Substitutions in a nanobody against a UPF0033 domain protein

A lone tryptophan sits on a helix of the target, a UPF0033 domain-containing protein from Actinomycetota. Aspartates flank it, and the site continues across a cysteine-proline loop and a helix that begins hydrophobic and ends basic. The binder is a nanobody, and both chains are numbered sequentially. Every structure and binding outcome here is predicted, with nothing measured.

Target: MTYQIDVTIDAKGQKCPMPVLLASRAARKLASGQILLVEATDGGSRTDIPSWAKDTGNELLERTSENGVYRYIIRKK

Starting nanobody: QLQLQESGPGLVKPSETLSLTCTVSGGSISSYHYFWGWIRQPPGKGLEWIGHISSLGYDDYNPSLENRVTISVDTSKNQFSLKLSSVTAADTAVYYCARYSYTDDDPLEFYVDYRGQGTLVTVSS

Here is the predicted structure of the unmutated complex.
């Protein structure tokens, strides 16, 4: 199933914790049910993004990795 | 309501380690939104950024100090700390702990939104 992305955060080339920081900033402006895509290259995001989603109640719908780019699709609770 | 309070020795001998703790009250240090940092002001000089740390442990330091400085966070105590090794008289300053926030919109800009009262640390024999 293809998700309708409401906001895309480009965090490629940014060191942790910038990917999760930018995701958190973006999510604060989203309405419940909206979809956030985060793209990151720092491997720490693989821990930080899922932990943030769990701690804040946002739903991590998809996590993929291709050519050194990690993609996270999150639904705002 | 959020308050930051520095604590630690006001006098440190040359070549020793300066050690300070910042206690956060009225709010939690655990956050994906804020950084916790240290700045200092030597007598008669401007403010100098020392470094900051996220509650996740990601730290960043002023390049001029990075080989002597460590900032740590202890979320269980709601505190963060500064250690500055091998001090000299040039490290005499008022030291402040601070919380860094950032703008909601682009351009992304970091700023201090809460700062402690500061504590004078004198490096003297």
């Amino acid at each position: 199933m293809t998700y309708q992305i409401d906001v895309t955060i480009d965090a490629k080339g940014q060191k942790c914790p910038m990917p999760v920081l930018l995701a958190s900033r973006a999510a604060r402006k989203l309405a419940s049910g909206q979809i956030l895509l985060v793209e990151a290259t720092d491997g720490g995001s693989r821990t930080d993004i899922p932990s943030w989603a769990k701690d804040t109640g946002n739903e991590l719908l998809e996590r993929t990795s291709e050519n050194g780019v990690y993609r996270y699709i999150i639904r705002k609770k | 309501q959020l308050q930051l309070q520095e604590s630690g020795p006001g006098l440190v001998k040359p070549s020793e380690t300066l050690s300070l703790t910042c206690t956060v009250s009225g709010g939690s240090i655990s956050s994906y939104h804020y950084f916790w940092g240290w700045i200092r002001q030597p007598p008669g000089k401007g403010l100098e950024w020392i470094g900051h740390i996220s509650s996740l442990g990601y730290d960043d330091y002023n390049p001029s100090l990075e080989n002597r400085v460590t900032i740590s966070v202890d979320t269980s105590k709601n505190q963060f700390s500064l250690k500055l090794s091998s001090v000299t008289a040039a490290d005499t300053a008022v030291y402040y702990c601070a919380r860094y926030s950032y703008t909601d919109d682009d351009p992304l800009e970091f700023y201090v939104d809460y700062r402690g009262q500061g504590t004078l640390v004198t490096v003297s024999s």

The starting design is the first incumbent, and its CDR1 His33 lies against target Arg28 and hydrogen bonds to it. The mutant H33R ranks far worse. With arginine here the nanobody has no reliable placement, plausibly because one positive charge now faces another.

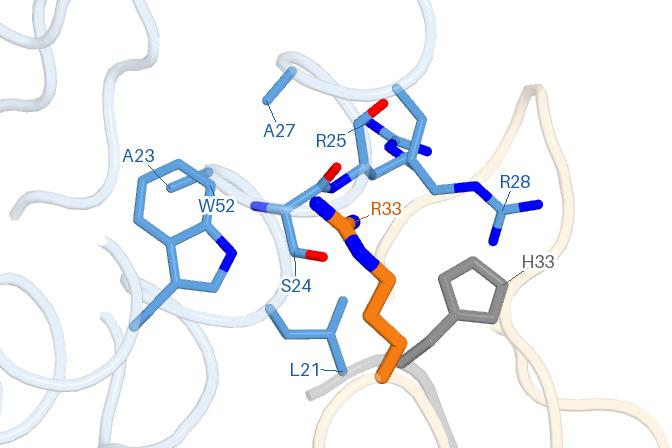
H33R overlaid on the earlier pose near target Arg25 and Arg28, with the old side chain gray, the new one orange and target residues blue. The close-ups each come from a single predicted structure, whose polar contacts are dashed; the text follows the consensus of the predictions, so the two can differ.

With H33D, predicted affinity rises, and this mutant becomes the incumbent. Asp33 forms a salt bridge with target Arg28 and adds a hydrogen bond to target Ser24, so charge complementarity is the likely benefit. CDR3 adjusts too: Asp104 gains a salt bridge to target Arg25, Asp105 and Asp106 lose theirs, and Tyr102 trades packing against Arg25 for a backbone hydrogen bond to it and contact with target Met18.

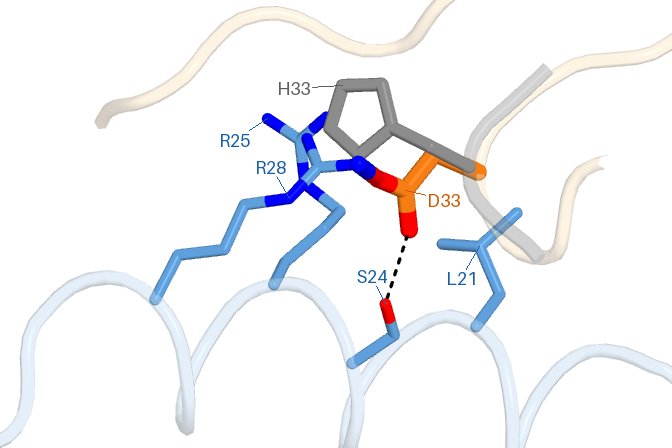
H33D beside target Ser24, Arg25 and Arg28.

Y32G, in CDR1, is predicted to be strongly deleterious. Tyr32 rests on target Val20 and Trp52 and hydrogen bonds to Asp55. Glycine has no side chain to cover that hydrophobic patch, and no convincing complex emerges.

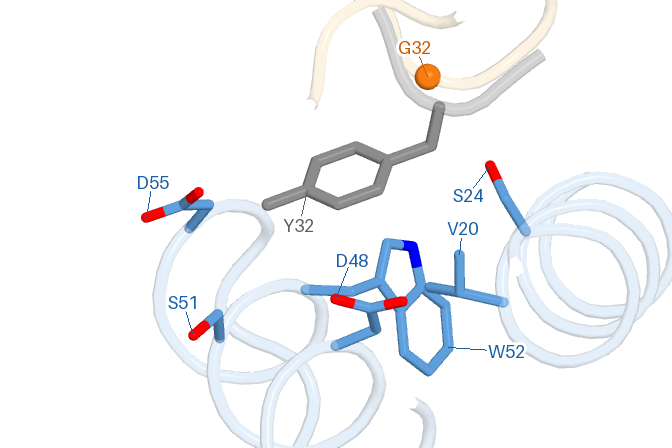
Y32G overlaid on the earlier pose, with target Val20, Trp52 and Asp55.

The CDR3 mutant D105L ranks worse. Neither the incumbent's Asp105 nor the leucine holds a steady contact with the target, so the contacts do not explain the loss.

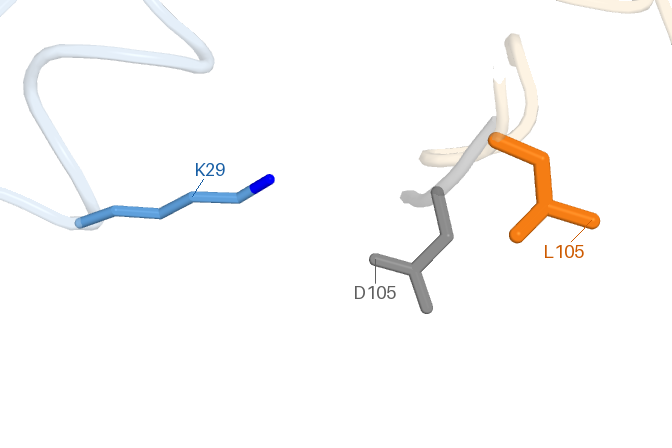
D105L with target Lys29.

Predicted affinity falls steeply with Y32R. Arginine might in principle pair with target Asp55, the tyrosine's hydrogen-bond partner, but the nanobody no longer docks with any certainty. A flexible, charged side chain is probably a poor replacement for a ring lying against target Val20 and Trp52.

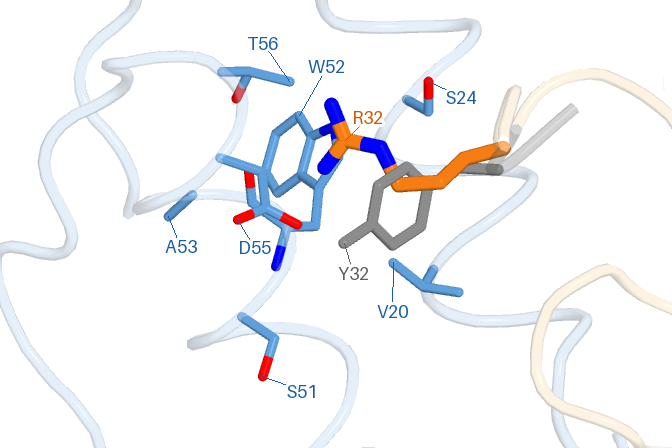
Y32R overlaid on the earlier pose, near target Val20, Trp52 and Asp55.

D104S, in CDR3, is predicted to bind much more tightly, making H33D/D104S the incumbent. Asp104 had a salt bridge to target Arg25, whereas Ser104 makes a backbone hydrogen bond to target Lys29. Binder Tyr102 returns to packing against Arg25, giving up its backbone bond there and its contact with target Met18. Farther away, binder Tyr32 gains a hydrogen bond to the backbone of target Ser51 and packing against Asp55. The small, neutral serine may let the whole binder seat better, which could outweigh a lost ion pair.

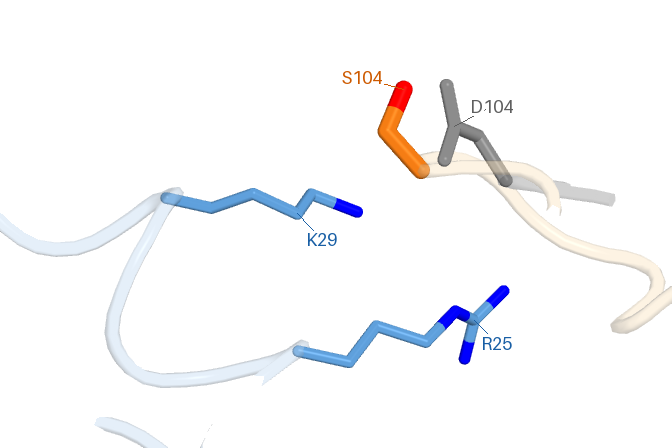
D104S beside target Arg25 and Lys29.

Against this new incumbent, D33E is predicted to bind more weakly. Glutamate keeps the bonds to target Ser24 and Arg28 and even adds packing against Ser24 and Arg25. However, binder Ser104 loses its bond to target Lys29, Tyr102 shifts from target Arg25 to Met18, and Tyr32 stops packing against target Asp55. The charge is unchanged, so the extra methylene seems to disturb the fit elsewhere.

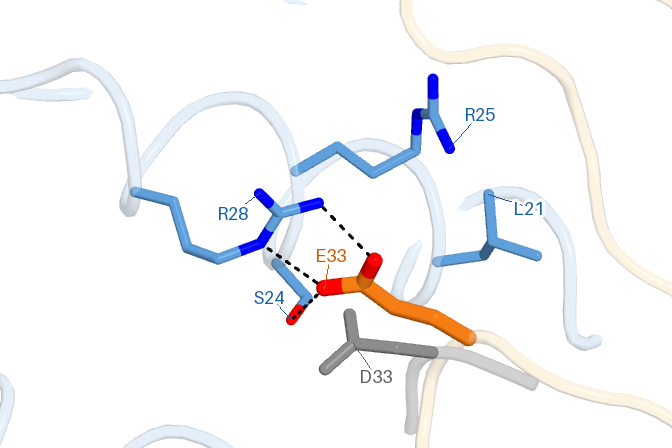
D33E with target Ser24, Arg25 and Arg28.

Y32G, now made in the H33D/D104S background, again ranks far worse. Here Tyr32 touches target Val20, Trp52 and Asp55, and hydrogen bonds to Asp55 and the backbone of Ser51 and Trp52. Without the side chain there is no dependable pose, so the altered CDR3 evidently cannot compensate.

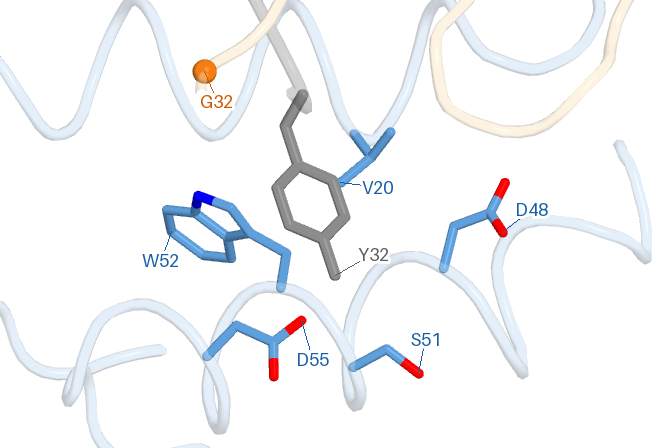
Y32G overlaid on the earlier pose, with target Val20, Ser51, Trp52 and Asp55.

In CDR2, Y58R sends predicted affinity sharply down. Tyr58 lies across target Cys16, Pro17 and Asp48 and hydrogen bonds to the aspartate, while the arginine mutant cannot be placed with confidence. As at binder position 32, a nearby opposite charge appears to be no substitute for aromatic packing.

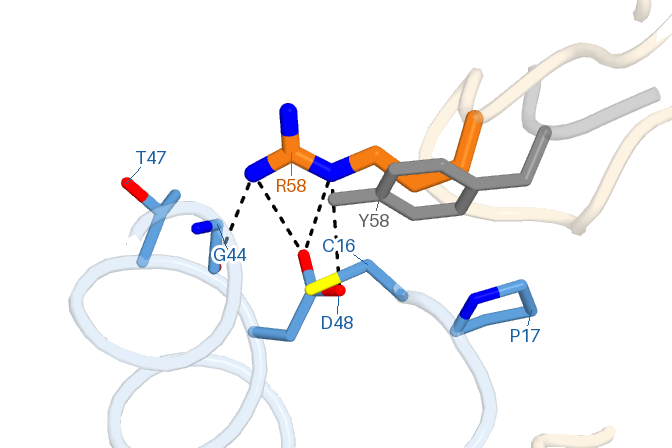
Y58R near target Cys16, Pro17 and Asp48.

L56S, in the same loop, is predicted to be highly deleterious. Leu56 leans on target Asp48, and with serine the binding mode becomes uncertain. That is a large effect for a modest contact, so the leucine may also support the shape of CDR2.

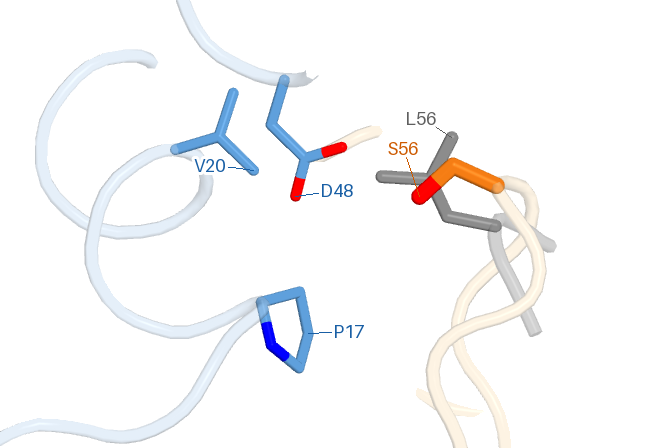
L56S with target Pro17, Val20 and Asp48.

The CDR3 mutant Y102N ranks far worse. Tyr102 packs against target Leu21 and Arg25; asparagine hydrogen bonds to Arg25 but supplies none of that packing. Binder Tyr32 also loses its bonds to the target backbone and its packing against Asp55. New contacts, from binder Phe35 to target Met18 and binder Leu108 to target Gln14, apparently do not make up the difference.

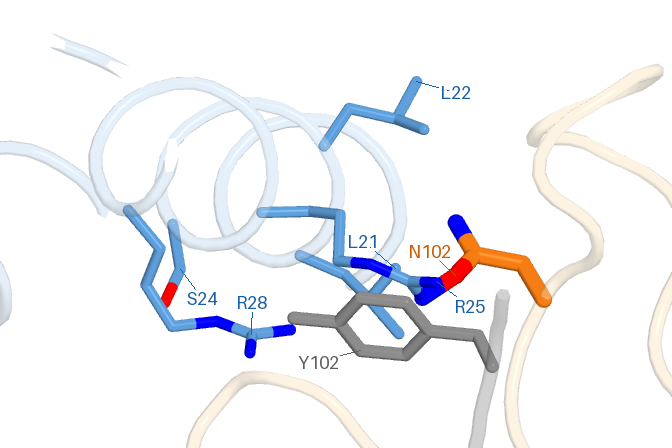
Y102N beside target Leu21 and Arg25.

F35L, in CDR1, is predicted to bind much more weakly. Phe35 spans target Pro17 and Leu21, but leucine reaches only Leu21. Binder Ser54 picks up Pro17, and binder Asp33 and Tyr102 gain some packing, yet Tyr32 sheds the same contacts as in Y102N. The breadth of the ring seems necessary to bridge the target's loop and helix.

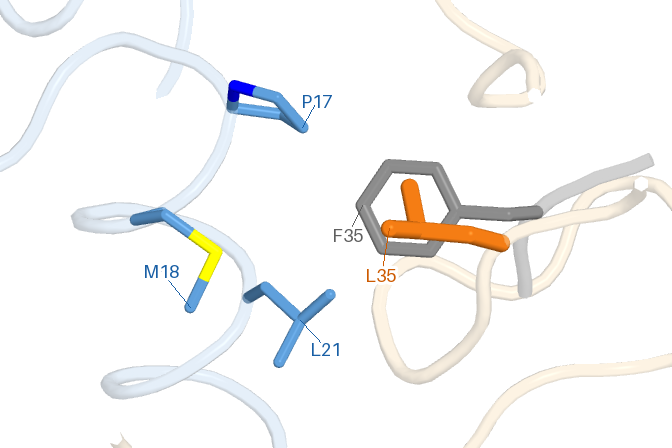
F35L with target Pro17, Met18 and Leu21.

With D33Q, predicted affinity falls a long way. The salt bridge to target Arg28 and the hydrogen bond to Ser24 disappear, leaving glutamine just grazing the helix, and binder Tyr32 loosens again. Glutamate is about the same size and costs less, which suggests that the negative charge matters more than the length.

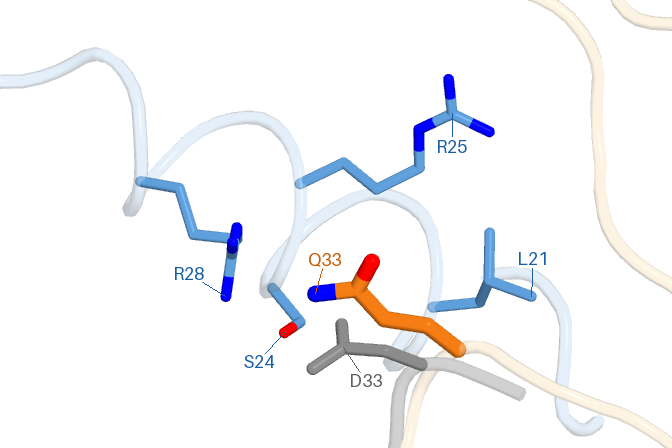
D33Q near target Leu21, Ser24, Arg25 and Arg28.

Y102F ranks far worse than the incumbent. The ring keeps target Leu21 and gains Met18, but exchanges its packing against Arg25 for a backbone hydrogen bond, and binder Tyr32 suffers the same losses as before. The missing hydroxyl has no hydrogen bond to the target in the incumbent, so its role may be to position the ring or the loop.

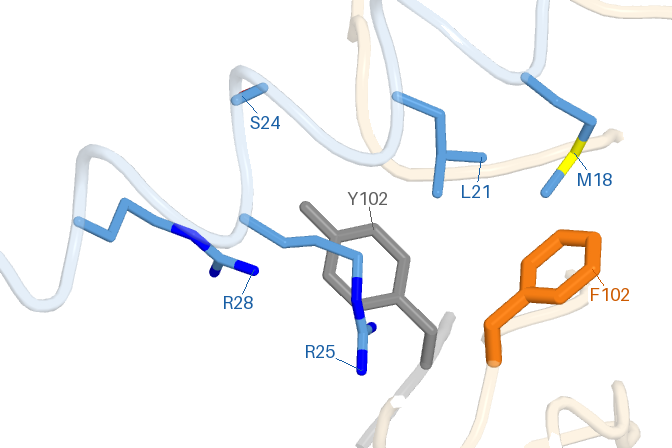
Y102F beside target Met18, Leu21 and Arg25.

The CDR2 substitution S54D is predicted to be severely deleterious. Ser54 only brushes target Pro17, yet aspartate leaves the complex without a credible arrangement. A larger, charged group may be hard to accommodate beside the nonpolar proline ring.

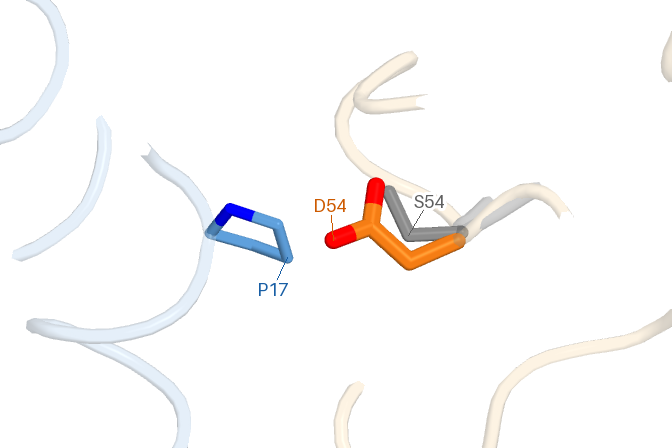
S54D overlaid on the earlier pose, with target Pro17.

Y102W is predicted to bind far more weakly. Tryptophan contacts target Leu21 and Arg25 just as tyrosine does, so the local contacts offer no explanation. Binder Tyr32 again loses its bonds to the target backbone and its packing against Asp55, hinting that the bulkier ring shifts the way the nanobody sits.

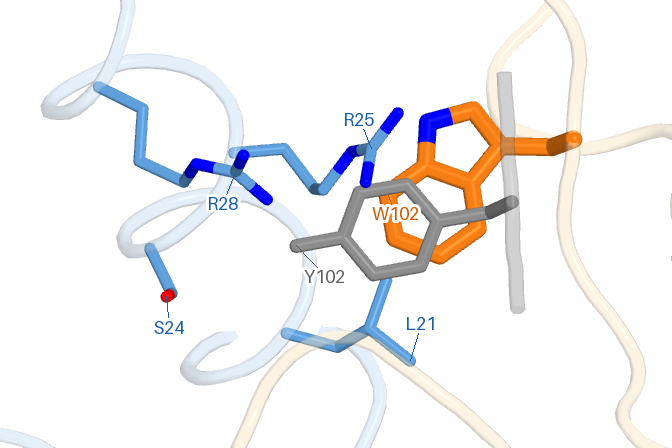
Y102W with target Leu21 and Arg25.

The best design overall is H33D/D104S, which ranks far better than the start and has a confidently predicted interface.

Final nanobody: QLQLQESGPGLVKPSETLSLTCTVSGGSISSYDYFWGWIRQPPGKGLEWIGHISSLGYDDYNPSLENRVTISVDTSKNQFSLKLSSVTAADTAVYYCARYSYTSDDPLEFYVDYRGQGTLVTVSS

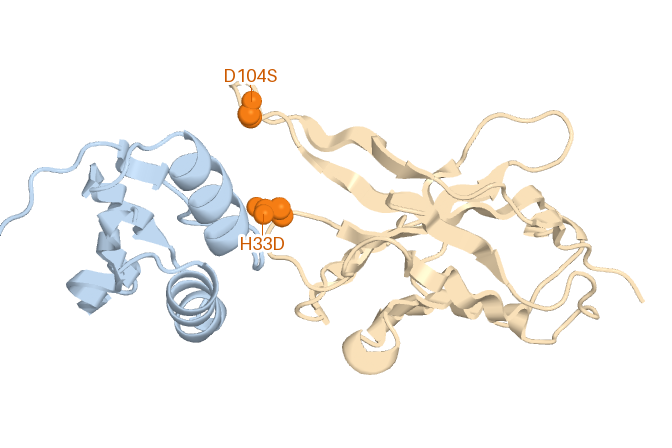
The whole final complex, with the target pale blue, the binder pale orange and the side chains from H33D/D104S as orange spheres.

The predictions favor a binder that covers this target's hydrophobic surface with closely fitted aromatic rings. Binder Tyr32 belongs on target Val20 and Trp52, hydrogen bonding around Asp55, and binder Phe35 across target Pro17 and Leu21. Binder Tyr58 covers target Cys16, Pro17 and Asp48, with Leu56 beside it in CDR2. At binder position 102, against target Leu21 and Arg25, tyrosine is strongly preferred even over phenylalanine or tryptophan.

Along the basic helix, the predictions favor a short acidic side chain at binder position 33, facing target Ser24 and Arg28, and serine over aspartate at 104. In the final model, binder Asp105 and Asp106 pair with target Lys29 and Arg25 respectively, while binder Phe110 covers target Met18 and Leu21. The changes to avoid are a positive, neutral or longer side chain in place of Asp33, arginine in place of Tyr32 or Tyr58, smaller residues at 32, 35 or 56, aspartate at 54 and leucine at 105. A new local contact is best weighed against what the rest of the interface loses, especially around binder Tyr32.